Side-chain swaps in an antibody Fv against a monooxygenase

The target was a monooxygenase from Hyphomicrobiales, possibly a single domain of it: MIAEMVMFQLPAGMSRDDVLAAAYDTVPGWQANGDLLRKHYLLDEDNRTYGFYLWRSREAAERAHGSEFRQRVRERFGCEPSISYYDALLVLDNLNGEVSEDLGGPVSAP

The starting antibody Fv, with each chain numbered sequentially: VH: EVQLVQSGAEVKKPGESLKISCKASGYDFSDVWLGWVRQMPGKGLEWMGIILVQFDVTRYSPSFQGQVTISADKSISTAYLQWSSLKASDTAMYYCARRLSEESYFKYWGQGTLVTVSS VL: DIQMTQSPSSLSASVGDRVTITCQASQDVVRFLNWYQQKPGKAPKLLIYDASSLQTGVPSRFSGSGSGTDFTLTISSLQPEDIATYYCQQGLLLFLLTFGQGTKVEIK

Computed backbone of the complex, before any changes:
Amino acid sequence: MIAEMVMFQLPAGMSRDDVLAAAYDTVPGWQANGDLLRKHYLLDEDNRTYGFYLWRSREAAERAHGSEFRQRVRERFGCEPSISYYDALLVLDNLNGEVSEDLGGPVSAP
Amino acid sequence: EVQLVQSGAEVKKPGESLKISCKASGYDFSDVWLGWVRQMPGKGLEWMGIILVQFDVTRYSPSFQGQVTISADKSISTAYLQWSSLKASDTAMYYCARRLSEESYFKYWGQGTLVTVSS
Amino acid sequence: DIQMTQSPSSLSASVGDRVTITCQASQDVVRFLNWYQQKPGKAPKLLIYDASSLQTGVPSRFSGSGSGTDFTLTISSLQPEDIATYYCQQGLLLFLLTFGQGTKVEIK
Repeated sequence: MIAEMVMFQLPAGMSRDDVLAAAYDTVPGWQANGDLLRKHYLLDEDNRTYGFYLWRSREAAERAHGSEFRQRVRERFGCEPSISYYDALLVLDNLNGEVSEDLGGPVSAP
Repeated sequence: EVQLVQSGAEVKKPGESLKISCKASGYDFSDVWLGWVRQMPGKGLEWMGIILVQFDVTRYSPSFQGQVTISADKSISTAYLQWSSLKASDTAMYYCARRLSEESYFKYWGQGTLVTVSS
Repeated sequence: DIQMTQSPSSLSASVGDRVTITCQASQDVVRFLNWYQQKPGKAPKLLIYDASSLQTGVPSRFSGSGSGTDFTLTISSLQPEDIATYYCQQGLLLFLLTFGQGTKVEIK
């Protein structure tokens, strides 16, 4: 299981509600990606947006966040996204009472 | 094929309430982004707001914030535009339009709903 | 709000003429500029998206160009069925959309 952190700077004119609406705009595409196990959409006090992803594989993450994605971020927001990868060791989920080394379910057909 | 079917023309008096609808069909997905556009007689197009029907997430143009209510019923993929108290200046053609995720443009448009408000 | 200004407001041209309509944004919209055609009594129809991409089913006589603040819609050879009002629309921030005021095109 691979964790990925994707960060980029949003324009100062985008409110929290604008950012949230834009996040919802991406949800259908991510729901269709069978290699994505979890995504957290994050926003900090400086209007940086973070996507924290848990992936079945690094290859799936790199396909989703390749040159086309980076081009879209540059065009829309005028910045280069920062991308970091981690070996995701363990997920503790107190809300659902679960501890997992692998969140993986059935692999979605491409 | 994506299709947008709007409710029929309305003739109303000032102060009356109104709710018009836009039903989306022909999708493989349950998710629908529907925007509303006003066109006053002899005038251009004005964006009013948009809704993601599945999650009931709305965004309004600043000019229309607080003037109308955009809502949806996701079980029938239908968006609504609603006035609590119509004014004569609300006389216009109202279009719904659909865009795909992450696009900046509206590919699919409804046929329009003419709203006439007169005493 | 990003203001969109179209020029001219109206024009009259002969069949076969090259027609050019311009759209100016009050700030940089990169390439997120779209063009619509609206015939009398009909809903708008997408012609050009993202400055220069031709929508499926739109005749090749239509083309779009520009980036940043200045954009152009060109009809290389005006046809009778091209009588309409044309609108530009910016979509830089997805939810803060604005339309130009429109350009009415007529046949002489």

Every structure and outcome here reflects how a predictive model saw the interface, and none was measured in a laboratory.

The first trial combined heavy-chain F55I with light-chain R31N/L93A/L94P. In the starting design, F55 lay against target Y24 and V27, R31 formed a salt bridge with target E75, and L93 and L94 touched target M14 and R76, respectively. The swaps were predicted to weaken binding, and the starting design remained the baseline. The model could not place this variant reliably, so its contacts were unknown. Removing a charge while shrinking or reshaping several hydrophobic side chains may have left too little to hold it in position.

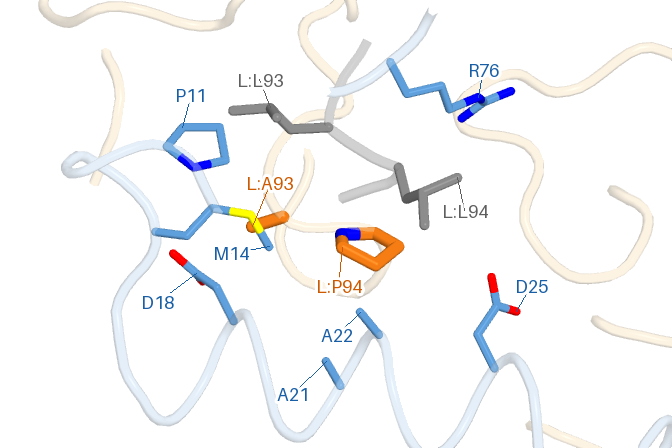
Light-chain L93A/L94P near target M14, A21, D25 and R76, with old side chains in gray, new ones in orange and target residues in blue. Throughout, dashed lines are the polar contacts of just the one model drawn; the text goes by what most predictions agree on, which may be fewer bonds.

The second trial made light-chain V30A/F32Y. Both original residues rested against target E75, and F32 also met target R76. The pair was predicted to stabilize the complex and was carried forward. A30 still reached E75, while Y32 kept the ring's contacts and added a hydrogen bond to E75. Light-chain L92 also settled against R76. A tyrosine hydroxyl plausibly suits a ring lying beside a carboxylate, although the two swaps were not tested apart.

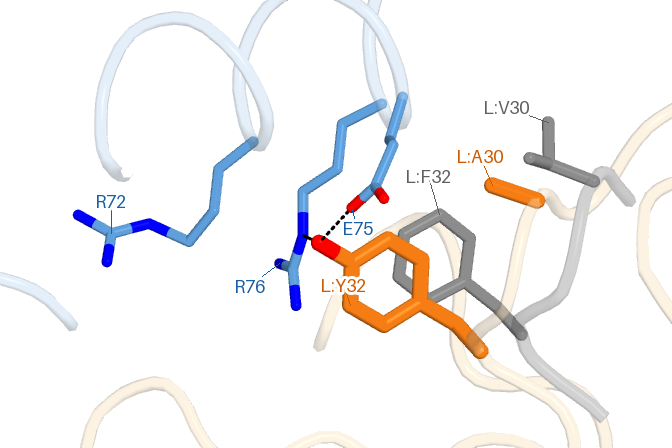
Light-chain V30A/F32Y beside target R72, E75 and R76.

Next came heavy-chain F55Y, at the ring that touched target Y24 and V27. By the model, this variant was more likely to bind, and it became the baseline. Y55 kept Y24 but left V27, heavy-chain W33 gained contact with target A21, and light-chain F95 lost target A22. No hydrogen bond appeared for the new hydroxyl, so the contacts offered no clear explanation.

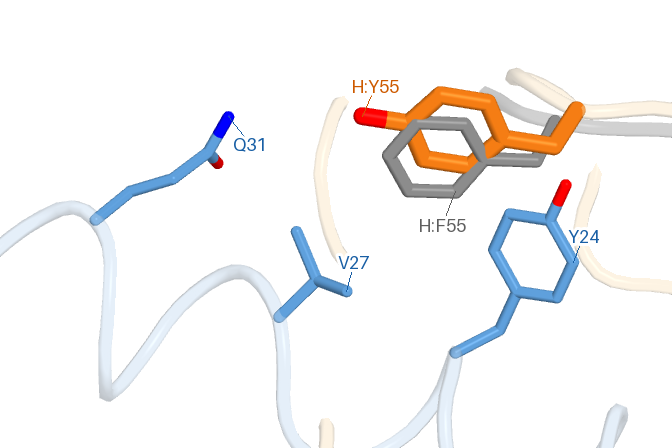
Heavy-chain F55Y beside target Y24, V27 and Q31.

In the fourth trial, heavy-chain S30T altered a serine that only grazed target P28. Predicted binding was essentially unchanged, and the swap was not kept. T30 made no lasting contact, though light-chain F95 regained target A22. The added methyl group probably lay too far out to matter.

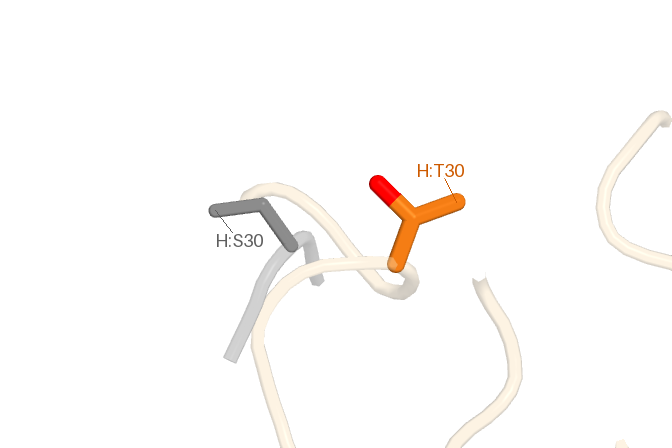
Heavy-chain S30T, with no target residue near enough to draw.

The fifth trial joined heavy-chain S30T/D31S/L52F to light-chain Y32N. S30 skimmed target P28, D31 leaned on it, and L52 touched target Y24. Y32 hydrogen-bonded to target E75 and lay across E75 and R76. The result was inferior by the score and was dropped. Neither T30 nor S31 held the target, while F52 reached both Y24 and P28. N32 formed hydrogen bonds to R76 but gave up E75, as did light-chain A30. The new polar contacts may not have repaid the loss of the tyrosine ring, but the heavy-chain swaps could also have contributed.

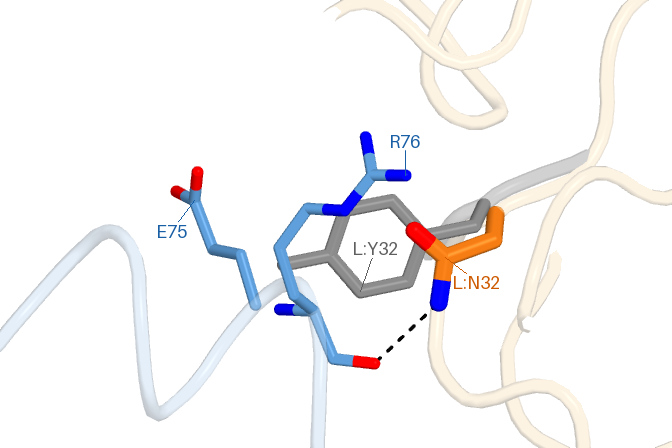
Light-chain Y32N beside target E75 and R76, with the old binder laid onto the new pose.

Heavy-chain R99P, the sixth trial, replaced a CDR-H3 arginine that formed a salt bridge with target D25. It was predicted to destabilize the complex, so arginine stayed. P99 had no stable contact with the target. Heavy-chain S101 gained a hydrogen bond to the D25 backbone, and light-chain R31 came close to the like charge of target R72. Losing the charge pair was the likeliest cause, though proline may also have distorted the loop.

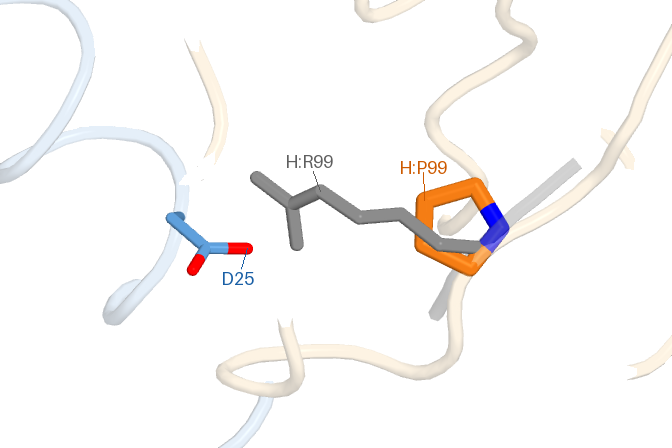
Heavy-chain R99P beside target D25.

The seventh trial made light-chain L93F in CDR-L3, where leucine touched target F77. This swap was predicted to strengthen binding and entered the baseline. F93 retained F77 and also reached target R76. The broader, flat side chain probably fitted well here because an aromatic ring can lie against both another ring and an arginine.

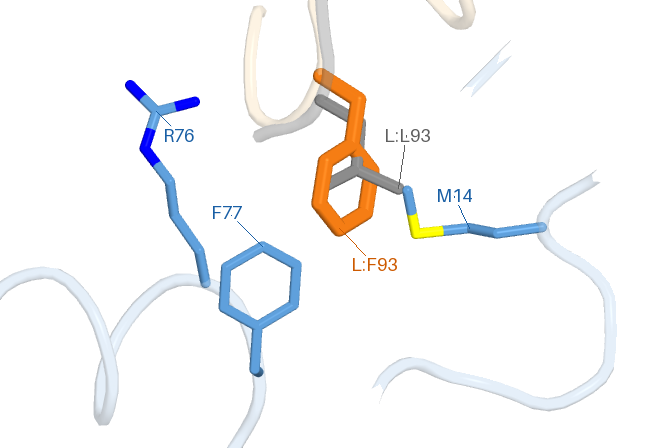
Light-chain L93F near target M14, R76 and F77.

The eighth trial changed two arginines through heavy-chain R59H and light-chain R31M. R59 paired with target D18 and lay along target D17 and A21, while R31 paired with target E75. The model judged the variant far less likely to bind, and both arginines were retained. H59 kept A21 and hydrogen-bonded to D18, but M31 lost hold of the target. Removing salt bridges to two separate acidic sites probably explained the large decline, with each swap's share unknown.

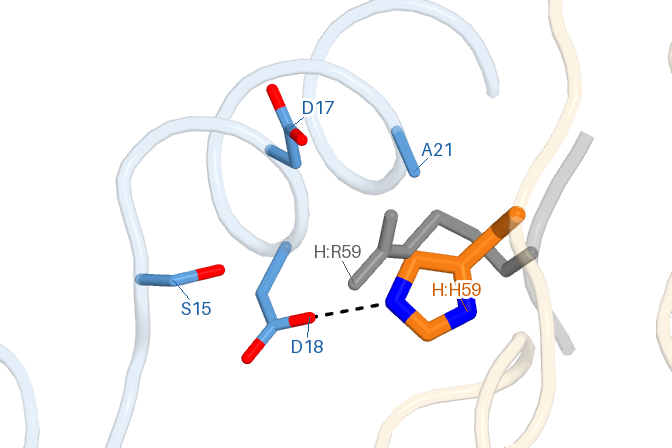
Heavy-chain R59H near target D17, D18 and A21.

In the ninth trial, heavy-chain R99K accompanied light-chain Y32F. R99 was the charge partner of target D25, and Y32 covered target E75 and R76 while hydrogen-bonding to E75. Binding was predicted to weaken, leaving the baseline in place. K99 preserved the salt bridge and F32 the packing, but the hydrogen bond to E75 disappeared. This agreed with a useful role for the tyrosine hydroxyl, although lysine might also have been an imperfect substitute for arginine.

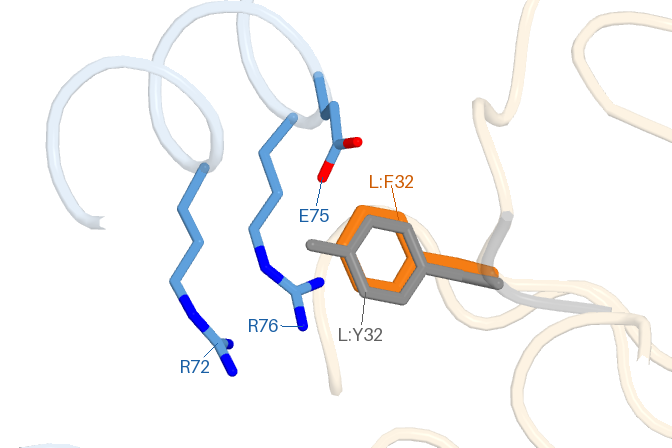
Light-chain Y32F beside target R72, E75 and R76.

The tenth trial combined heavy-chain V57A/E102Q with light-chain L92F/F95Y. V57 touched target A21 and Y24, E102 met target D25 and T26, L92 held target R76, and F95 lay against target M14 and D18. The set was predicted to destabilize the complex greatly and was discarded. A57 lost A21, and Q102 lost T26 while adding a hydrogen bond to D25. F92 kept the leucine's contacts, and Y95 extended to target A21 and A22. Light-chain A30 and F93 slipped off target E75 and R76, respectively. Scattered packing losses may have outweighed the gains, but did not readily explain so large a change.

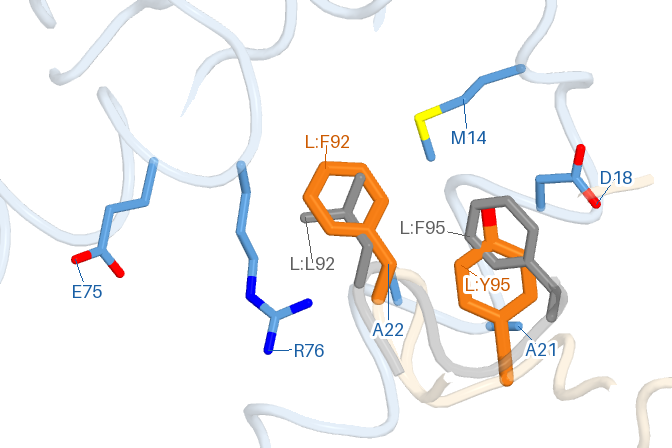
Light-chain L92F/F95Y near target M14, D18, A21, A22 and R76.

The eleventh trial tested heavy-chain D31N, at an aspartate resting on target P28. The variant was about level with the baseline by the score and was not adopted. N31 touched P28 as before, suggesting that this contact did not depend on charge.

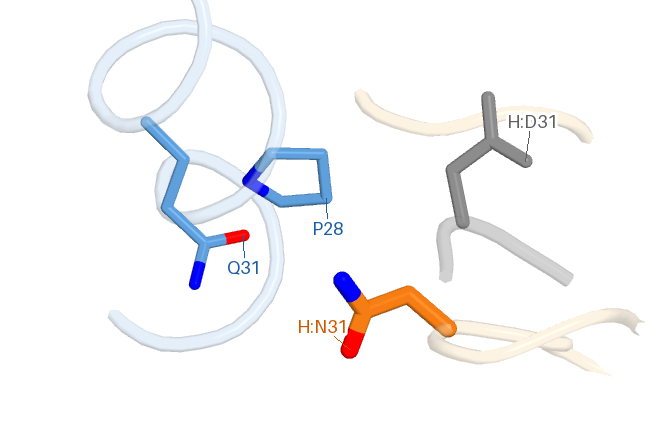
Heavy-chain D31N beside target P28 and Q31.

The twelfth trial brought together heavy-chain D31N/V53L/S104D and light-chain L97I. Of the original residues, only D31 consistently touched the target, at P28. The combination was predicted to stabilize the complex, and all four swaps were carried forward. N31 stayed on P28, L53 and I97 remained out of contact, and D104 formed a new salt bridge with target R76. Since D31N alone had made little difference, that charge pair was the most plausible explanation, though indirect effects of V53L or L97I could not be excluded.

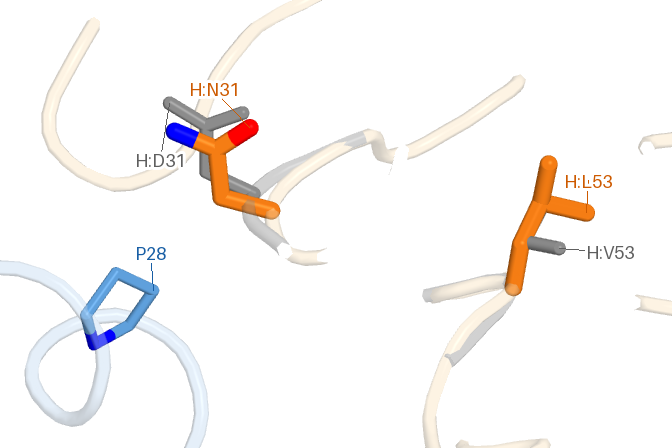
Heavy-chain D31N/V53L near target P28.

The thirteenth trial applied heavy-chain S30T to this new baseline, in which the serine had no regular target partner. By the model, binding was about as likely as before, and serine stayed. Threonine found no partner either, again suggesting a position outside the working interface.

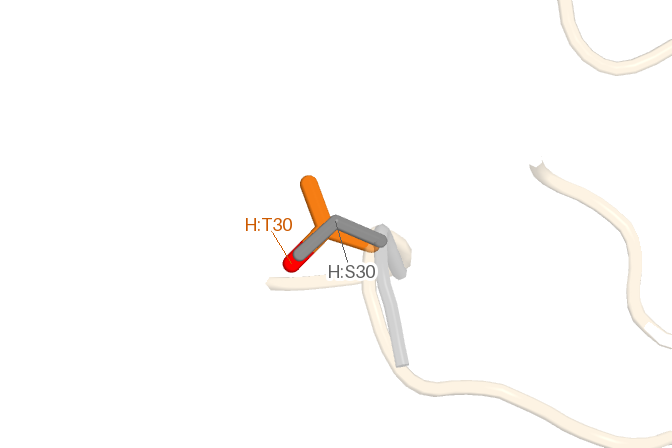
Heavy-chain S30T, with no target residue close enough to appear.

The fourteenth trial paired heavy-chain Y55S/V57I with light-chain G91D/F93Y. Y55 and V57 shared target Y24, and V57 also touched target A21. G91 brushed target R76, while F93 lay against target R76 and F77. This design was inferior by the score and was set aside. S55 and I57 kept their predecessors' partners, and D91 formed no salt bridge with R76. Y93 touched target P11 and F77, trading its packing against R76 for a hydrogen bond to that residue's backbone. Serine's smaller surface and an aspartate without a charge partner were both possible costs.

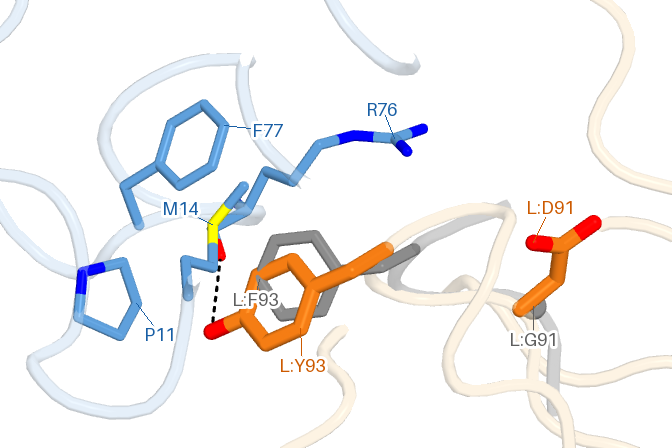
Light-chain G91D/F93Y near target P11, M14, R76 and F77.

In the fifteenth trial, heavy-chain Y55L came with light-chain F95W. The tyrosine had touched target Y24, and the phenylalanine target M14 and D18. Binding was predicted to weaken sharply, and neither swap was kept. L55 and W95 retained those partners and added target V27 and A22, respectively. However, heavy-chain W33 and V57 lost target A21, and heavy-chain L52 lost Y24. The bulkier tryptophan, the loss of the ring at position 55, or both may have unseated this neighboring packing.

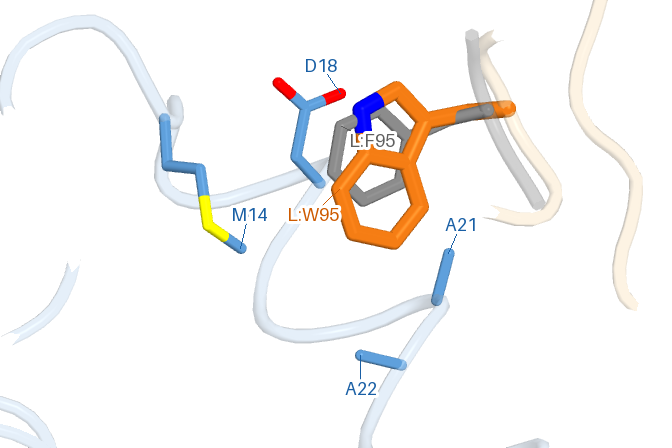
Light-chain F95W beside target M14, D18, A21 and A22.

The sixteenth trial made heavy-chain R59K/S101D and light-chain Y32L/G91W. R59 paired with target D18 and touched target D17 and A21, and S101 sat against target D25 and P28. Y32 engaged target E75 and R76, the latter just within reach of G91. The variant was much less likely to bind, by the model, and the baseline stood. K59 kept the salt bridge but lost D17 and A21, L32 lost E75, and neither D101 nor W91 held the target. Thinner packing, the missing tyrosine hydrogen bond and an acid introduced near D25 could all have contributed.

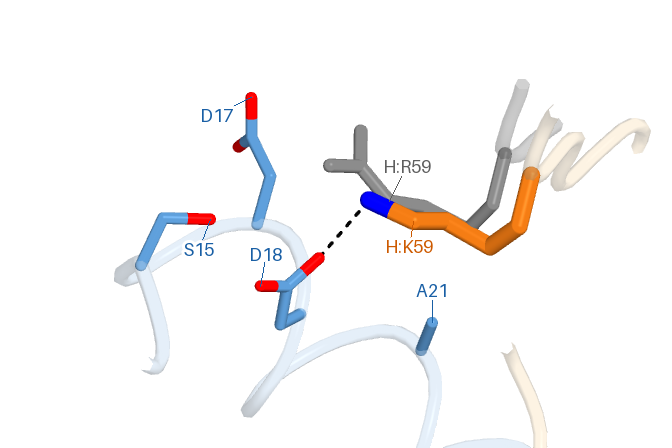
Heavy-chain R59K near target D17, D18 and A21.

The seventeenth trial combined heavy-chain Y55V/V57Q/R59G with light-chain L92D. Between them, the heavy-chain residues covered target D17, D18, A21 and Y24, while L92 held target R76 through packing and a backbone hydrogen bond. A large destabilization of the complex was predicted, and the swaps were dropped. V55 still touched Y24, and Q57 met D17 and A21 and hydrogen-bonded to D18, but G59 and D92 made no dependable contact. The neutral glutamine probably could not replace the arginine's salt bridge, and the loosened hold on R76 may have added to the cost.

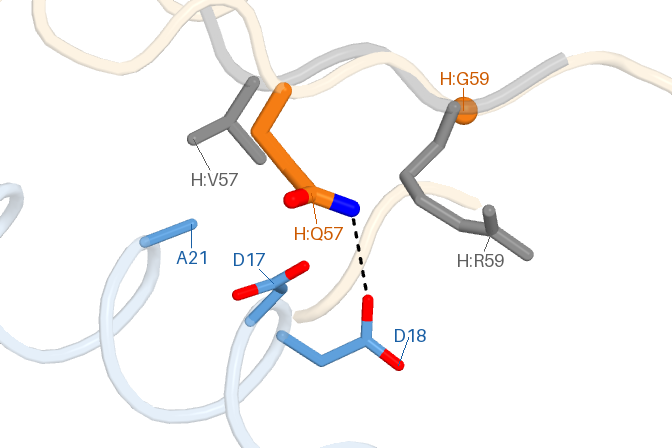
Heavy-chain V57Q/R59G near target D17, D18 and A21, with the old binder laid onto the new pose.

The eighteenth trial joined heavy-chain Y55F/R99I/L100M to light-chain Y32D. Y55 touched target Y24, R99 paired with target D25, L100 grazed D25, and Y32 engaged target E75 and R76. By the score the result was far inferior, so the baseline was retained. F55 spread over target Y24, V27 and P28, but I99, M100 and D32 all lacked lasting contacts, and light-chain L92 lost its backbone hydrogen bond to R76. Likely causes included the broken D25 salt bridge and the exchange of a ring for a negative charge near E75.

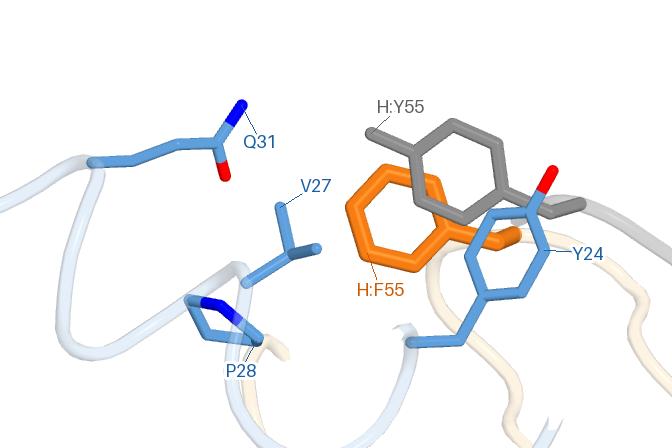
Heavy-chain Y55F beside target Y24, V27, P28 and Q31.

The best design overall came from the twelfth trial, carrying heavy-chain D31N/V53L/F55Y/S104D and light-chain V30A/F32Y/L93F/L97I. It was far superior to the start by the score, and its interface was modelled with confidence.

Its sequence was: VH: EVQLVQSGAEVKKPGESLKISCKASGYDFSNVWLGWVRQMPGKGLEWMGIILLQYDVTRYSPSFQGQVTISADKSISTAYLQWSSLKASDTAMYYCARRLSEEDYFKYWGQGTLVTVSS VL: DIQMTQSPSSLSASVGDRVTITCQASQDVARYLNWYQQKPGKAPKLLIYDASSLQTGVPSRFSGSGSGTDFTLTISSLQPEDIATYYCQQGLFLFLITFGQGTKVEIK

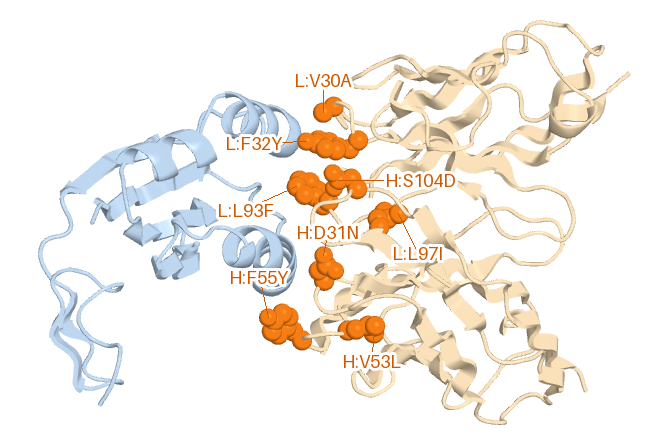
The whole final complex, with the target in pale blue, the binder in pale orange and side chains that differ from the start as orange spheres.

The predictions favored a binder that answered the charges on the target's helices. Heavy-chain R59 and R99 and light-chain R31 paired with target D18, D25 and E75, respectively, while heavy-chain D104 paired with target R76. Around target E75, R76 and F77, the favored light chain offered a tyrosine at 32 for packing and hydrogen bonding, a leucine at 92 whose backbone held R76, and a phenylalanine at 93. Target A21 and Y24 were covered by the aromatic and aliphatic side chains of heavy-chain W33, L52, Y55 and V57, with tyrosine preferred to phenylalanine at 55. Light-chain F95 covered target M14 and D18. Heavy-chain positions 30 and 31 tolerated conservative swaps.

The predictions disfavored designs that replaced the interface arginines, removed the ring at heavy-chain 55 or light-chain 32, or put acids near target D25 or E75, though most of this evidence came from combined swaps. Placement mattered as well as charge, since aspartates at light-chain 91 and 92 never formed a salt bridge with R76. Extra contacts from larger side chains were generally not favored when they came with the loss of established packing elsewhere.